The target is bacterial bis(5'-nucleosyl)-tetraphosphatase (asymmetrical).

Target sequence: MVAGGATSEDCVFCRIVRGEFETAFVAESDLAVAFRDLHPQAPTHVLVVPRVHVVALRDLDDDALAAGLLRLATEVARCEGLTEGGGFRVLTNDGPDAGQTVDHLHLHVLGGRPLPAPLA

Starting minibinder sequence: SGLSKEVERYKRLGDQLIQIFEEQGDPSEEAQQVMQDFQKKADELKDKDPSDEDKARLKELLKKMIRYFISLLASNEVPQSEQNN

Predicted structure:
Amino acid sequence: MVAGGATSEDCVFCRIVRGEFETAFVAESDLAVAFRDLHPQAPTHVLVVPRVHVVALRDLDDDALAAGLLRLATEVARCEGLTEGGGFRVLTNDGPDAGQTVDHLHLHVLGGRPLPAPLA
Amino acid sequence: SGLSKEVERYKRLGDQLIQIFEEQGDPSEEAQQVMQDFQKKADELKDKDPSDEDKARLKELLKKMIRYFISLLASNEVPQSEQNN
Repeated sequence: MVAGGATSEDCVFCRIVRGEFETAFVAESDLAVAFRDLHPQAPTHVLVVPRVHVVALRDLDDDALAAGLLRLATEVARCEGLTEGGGFRVLTNDGPDAGQTVDHLHLHVLGGRPLPAPLA
Repeated sequence: SGLSKEVERYKRLGDQLIQIFEEQGDPSEEAQQVMQDFQKKADELKDKDPSDEDKARLKELLKKMIRYFISLLASNEVPQSEQNN
């Protein structure tokens, strides 16, 4: 469903990252931001998004950014109390068969209840 | 006189979000109302010099639409239940 929105001007996530809509970030770093789904399917559902426009996991070729995304996702989980409790899930989808619907790389951080096993 | 660049950028994004909801979503009654309010406000401003209040209202409606869009994305990309055995 995600057709090309490859430029930062056309990308809703790039515009969110730039602060155009004053989205509250639950965490951020020099490389990435994290913001919450306000109608979540789990008590914790946060998106972790690089500040630069990277389309999908297959396009992530910057080691510092790759590490930075995972570190921010873990920091989100820690701040949400998930690392002292039942744990959390981090996932990202690459391509339409996996369910990617926006052409800006994003990690889902989920937790706060038992989570269903995904079908592989 | 005329539609400002800021309002044009807001309208373009809003129209894109509405199209996404039409193609992929099942928007709640509340989300549908926000989309309708956005469209109405954007139409009212089409050939006018918008006031600061007009721009703020359009921006607030768009912020709500973005929150519904994030929820749609999260719902479509993450399994909600045991639908897959």

All structures and binding outcomes described here are computed predictions, and none comes from an experiment.

## Mutant 1: position 78

Swapping V to T at position 78, in the loop after the binder's third helix, gives a better predicted binder than the starting design. Valine rests against target H45, H108 and L110, and threonine keeps these contacts while adding L91. The two are similar in shape, so a compact side chain with a hydroxyl may suit this partly polar site. The mutant becomes the reference, the design on which further swaps are made and judged.

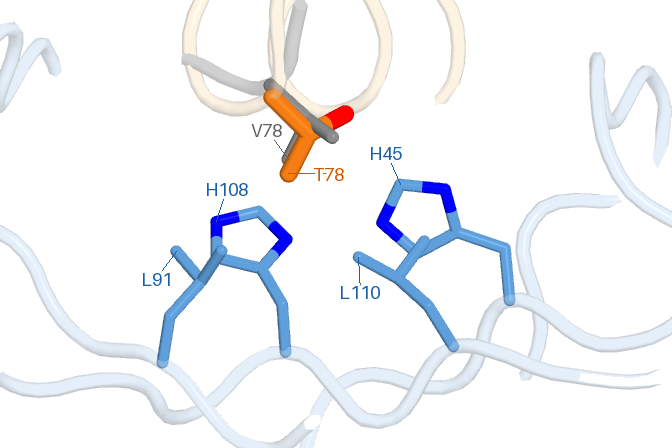
V to T at position 78, with the old side chain in gray, the new one in orange, and target H45, L91, H108 and L110 in blue. These views use one predicted model apiece and draw its polar contacts as dashes; a bond that most other predictions lack is treated as absent in the text.

## Mutant 2: position 68

Y to N at position 68, in helix 3, is predicted to be deleterious. The tyrosine lies against target H39, which the shorter asparagine only grazes, so lost ring contact is a plausible cause. Farther away, binder R9 gives up its salt bridge to target E20 and meets target E9. The reference keeps Y68.

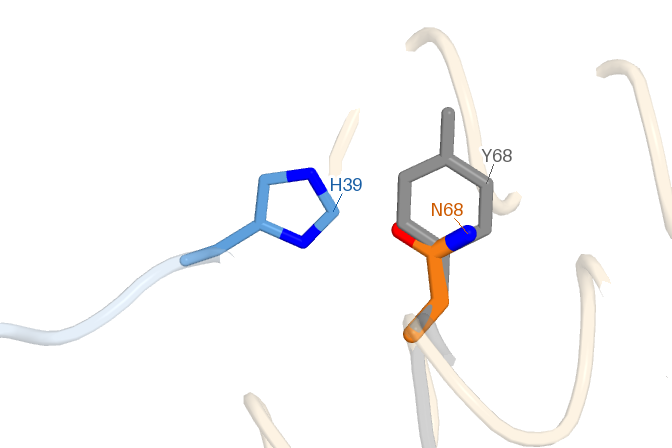
Y to N at position 68, beside target H39.

## Mutant 3: position 74

The helix 3 swap of A to N at position 74 is predicted to be neutral. Alanine touches target D37 and H45, whereas asparagine retains only H45, and binder I66 also loses target I16. The site appears to accept a somewhat larger polar residue without profiting from it, and the swap is not kept.

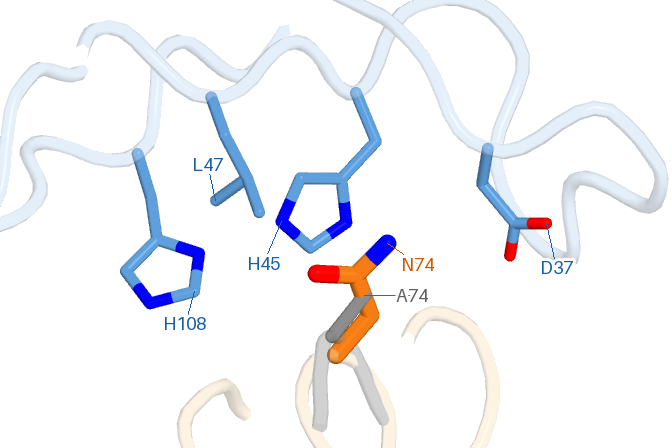
A to N at position 74, among target D37, H45, L47 and H108.

## Mutant 4: position 77

With E to K at position 77, at the end of helix 3, the design is predicted to bind far worse. The glutamate hydrogen-bonds to target T101, H106 and H108 and has a backbone hydrogen bond with N93. With lysine, the binder cannot be placed reliably on the target. A carboxylate accepts hydrogen bonds while lysine's longer, positive side chain donates them, which probably makes it a poor match for this network. E77 stays.

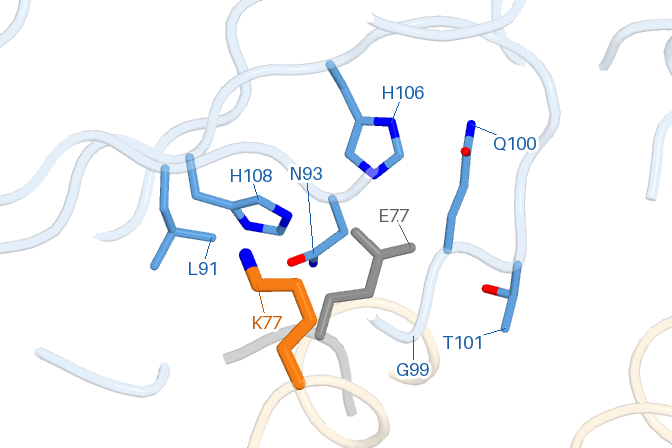
E to K at position 77, with nearby target residues including N93, T101, H106 and H108.

## Mutant 5: position 73

L to S at position 73, in helix 3, is predicted to be severely damaging. Leucine sits among target F13, L47, V102 and H106, while the serine mutant has no dependable modelled arrangement. A small polar side chain presumably leaves this largely hydrophobic hollow unfilled. The reference is unchanged.

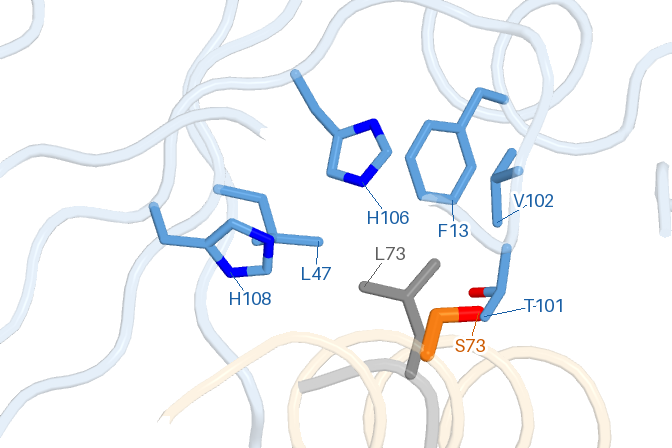
L to S at position 73, with target residues including F13, L47, V102 and H106.

## Mutant 6: position 62

Changing L to F at position 62, earlier in helix 3, yields a much poorer predicted binder. Leucine leans on target F21, but the mutant complex is too uncertain for its contacts to be read. Since both side chains are hydrophobic, the bulk or rigidity of the ring may be at fault, either at the interface or within the binder's fold. L62 is retained.

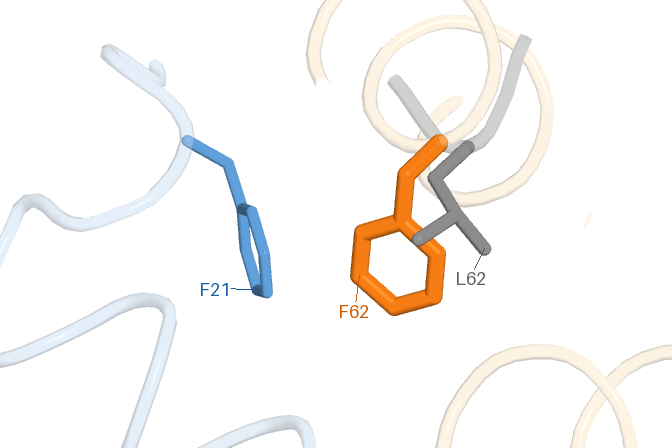
L to F at position 62, next to target F21.

## Mutant 7: positions 4 and 54

A mutant combining S to R at position 4, in helix 1, with D to Q at position 54, in helix 3, outperforms the reference in silico. Neither position makes lasting contact with the target, before or after. The only new feature brings binder E60 near the like-charged target E22, so the contacts do not explain the gain. Both swaps enter the reference, and neither can be credited separately.

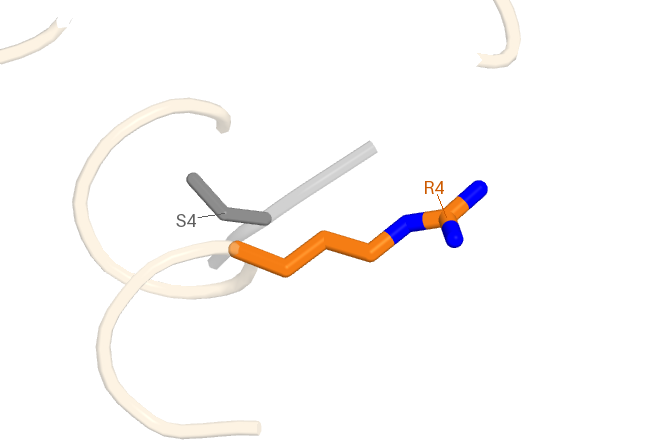
S to R at position 4, with no target residue near enough to be drawn.

## Mutant 8: position 21

F to M at position 21, in the binder's first helix, is predicted to be beneficial. Neither side chain engages the target steadily, but nearby binder L17 and Q24 now reach target V12 and T101, respectively. Meanwhile, binder I66 loses target I16 and binder L73 loses target L47. The effect may be indirect, with flexible methionine letting helix 1 settle differently against the target. This mutant becomes the reference.

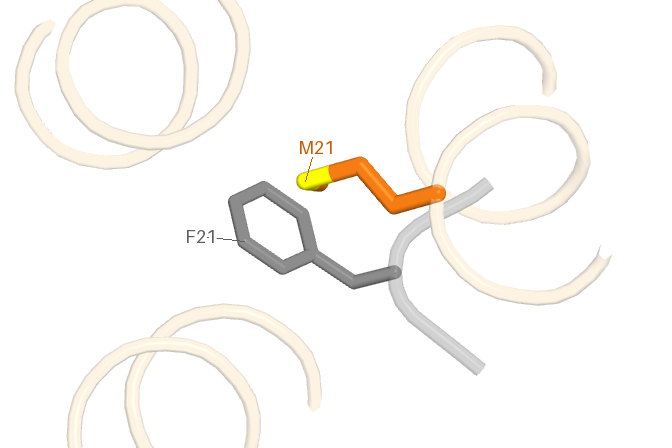
F to M at binder position 21, with no target residue within drawing range.

## Mutant 9: position 67

The design carrying R to A at position 67, in helix 3, underperforms heavily in silico. Arginine lies along target L38, whereas alanine only brushes L38 and H39. Although some contacts form elsewhere, binder A74, S75 and Q80 lose target D37, Q41 and P116, respectively. The long side chain may therefore help seat the end of the helix and the following loop. The swap is discarded.

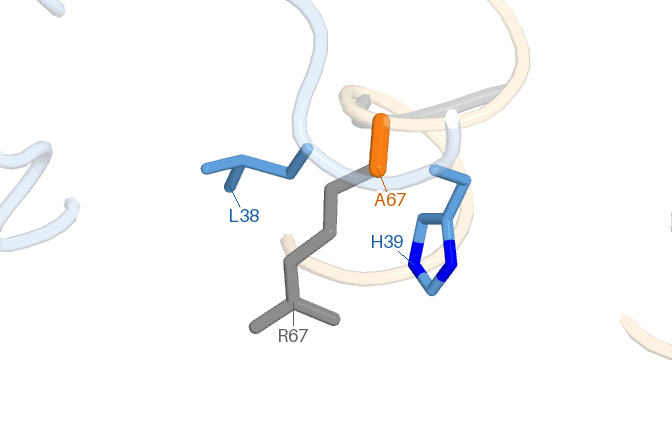
R to A at position 67, near target L38 and H39.

## Mutant 10: positions 9 and 73

Together, R to E at position 9, in helix 1, and L to F at position 73, in helix 3, are predicted to be strongly deleterious. Position 9 trades salt bridges with target E9 and E20 for one with target R15. Binder L73 touches only target V102 in this reference, and phenylalanine adds F13, L47, H106 and H108. The ring may crowd the hollow, or the charge reversal may be costly, but the effects cannot be separated. Neither swap is kept.

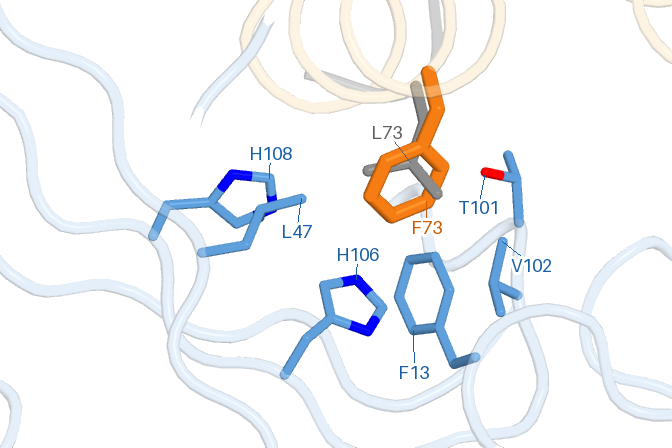
L to F at position 73, surrounded by target F13, L47, T101, V102, H106 and H108.

## Mutant 11: position 77

E to D at position 77 makes a far poorer predicted binder. Aspartate still hydrogen-bonds to target H106 and H108 from the end of helix 3, but the links to N93, G99 and T101 disappear. Taken with the lysine result, this suggests that the site needs both the carboxylate and the reach of glutamate's extra methylene. The reference retains E77.

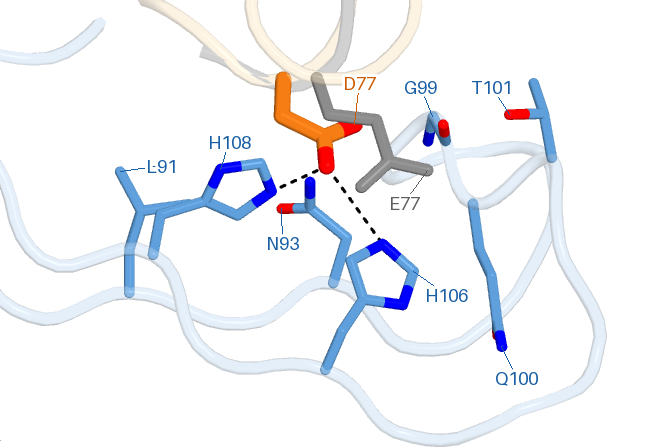
E to D at position 77, with target residues including N93, G99, T101, H106 and H108.

## Mutant 12: position 59

After a swap of K to H at position 59, in helix 3, the design is predicted to bind much worse. Both residues hydrogen-bond to the backbone of target E20, but histidine exchanges the salt bridge with target E22 for contact with target F21. Histidine is shorter and mostly uncharged at neutral pH, so it probably complements this acidic stretch less well. K59 remains.

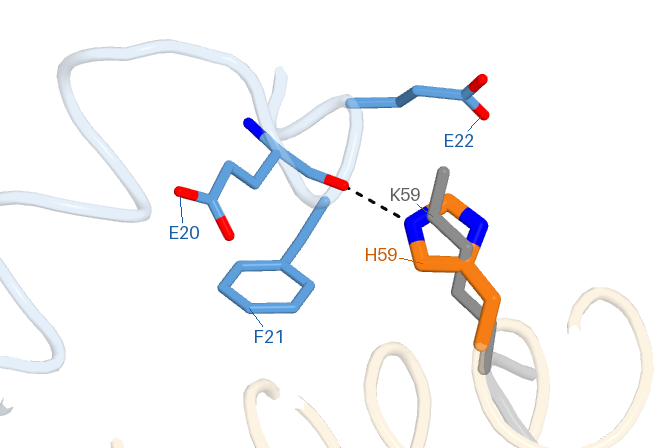
K to H at position 59, alongside target E20, F21 and E22.

## Mutant 13: positions 63 and 78

Pairing K to R at position 63, in helix 3, with T to G at position 78, in the loop, is predicted to be highly damaging. In the reference, K63 touches target F21 and forms a salt bridge with E22, while T78 nestles among target H45, L91, H108 and L110. No trustworthy binding geometry emerges for the mutant. Glycine removes a side chain and loosens the backbone, and arginine keeps the charge but changes its shape, so either could contribute. Both are dropped.

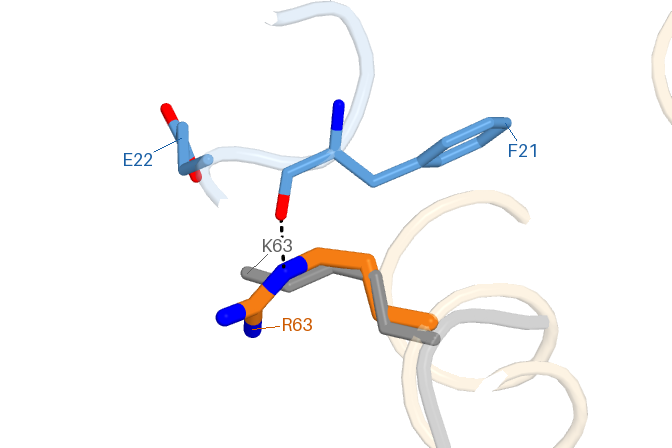
K to R at position 63, beside target F21 and E22.

## Mutant 14: position 66

The mutant with I to V at position 66, in the middle of helix 3, underperforms in silico. Valine keeps target V12 and F21 and adds I16, so its own contacts do not explain the decline. Elsewhere, amid other gains and losses, the salt bridge from binder K59 to target E22 breaks, which may reflect a shift of the helix around the smaller residue. The reference keeps I66.

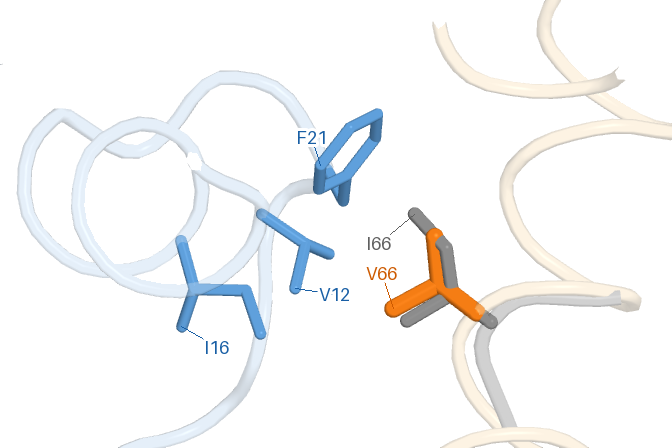
I to V at position 66, facing target V12, I16 and F21.

## Mutant 15: position 80

Q to L at position 80, in the binder's terminal loop, is predicted to be tolerated, with no clear gain. Glutamine touches target P116, and leucine also reaches Q41, L110 and L115. Neighbouring binder P79 loses target L119, which may offset the added hydrophobic contact. The reference stands.

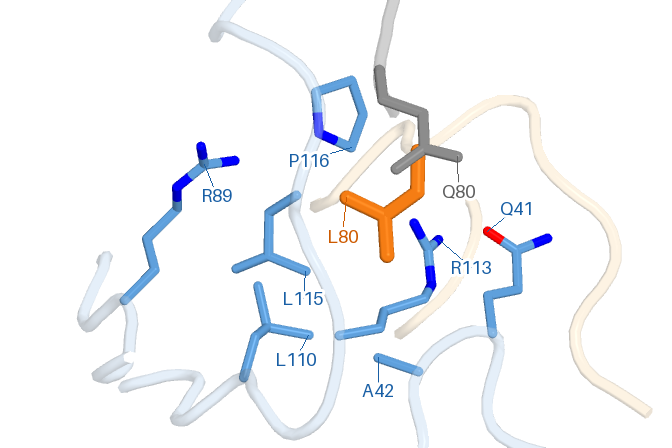
Q to L at position 80, with the old binder overlaid on the new pose near target residues including Q41, L110, L115 and P116.

## Mutant 16: positions 9 and 73

R to S at position 9, in helix 1, and L to V at position 73, in helix 3, are jointly predicted to be neutral. Serine lacks the salt bridges to target E9 and E20 but hydrogen-bonds to R15, and it no longer puts a positive charge near target R15 and R18. Valine preserves the contact with target V102. Each swap may be mild, or one may compensate for the other. Neither is carried forward.

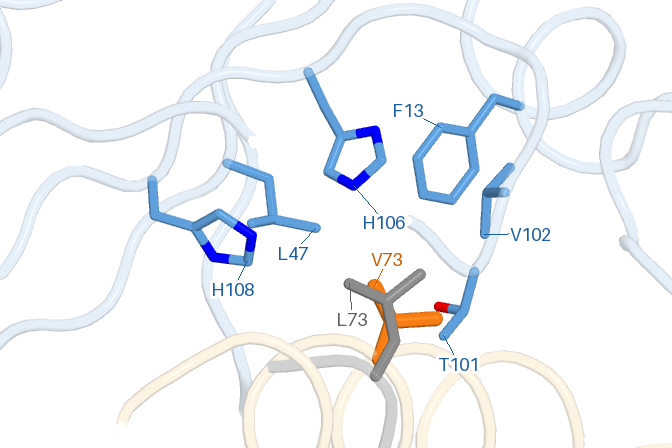
L to V at position 73, with target residues including F13, L47 and V102.

## Mutant 17: position 78

The loop swap of T to R at position 78 produces a poorer predicted binder. Arginine keeps target H45 but loses L91, H108 and L110, and it brings a positive charge close to target R113. Binder P79 and Q80 also lose their contacts, although binder E82 gains a salt bridge with target R89. Excess length and charge repulsion probably displace the loop. T78 is kept.

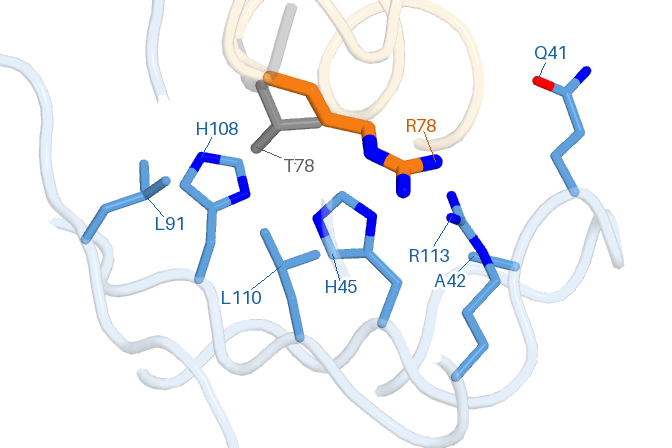
T to R at position 78, with target residues including H45, L91, H108, L110 and R113.

## Overall design and target preferences

The best design is mutant 8, which is predicted to bind far better than the start. It carries S to R at position 4, F to M at position 21, D to Q at position 54 and V to T at position 78.

Final sequence: SGLRKEVERYKRLGDQLIQIMEEQGDPSEEAQQVMQDFQKKADELKDKDPSDEQKARLKELLKKMIRYFISLLASNETPQSEQNN

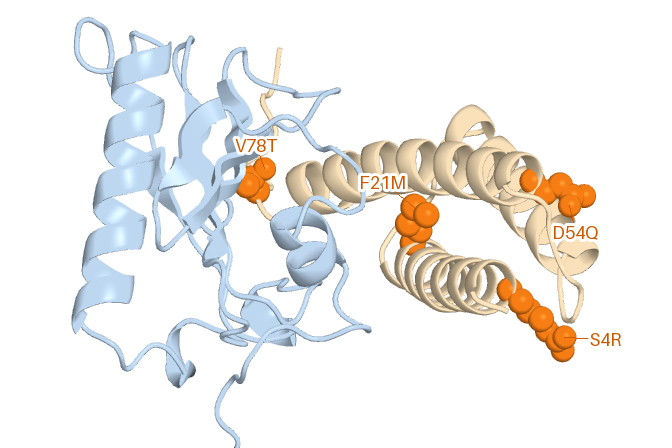
The whole final complex, with the target in pale blue, the binder in pale orange and the side chains that differ from the start as orange spheres.

Its interface is modelled with confidence and rests mainly on helix 3 and the following loop, with support from helix 1. The predictions favor glutamate at position 77, reaching target T101, H106 and H108, and a compact threonine at position 78. They favor an aliphatic residue at position 73, leucine at 62 and isoleucine at 66 for the hydrophobic surfaces around target V102, F21 and V12. Lysine at 59 suits target E22, and the large side chains of binder R67 and Y68 are preferred near target L38 and H39. Binder R12, L13, F69, I70 and S71 also make contacts but are untested. Away from direct contact, the predictions favor methionine at 21 and the pairing of R4 with Q54.

The predictions argue against shortening the side chain or reversing the charge at position 77, and against serine at 73, phenylalanine at 62, histidine at 59, arginine at 78 and smaller residues at 66 to 68. Extra contacts alone do not ensure a better predicted binder, and even conservative swaps can be costly. This target appears to favor a close match of side-chain length, shape and charge along helix 3.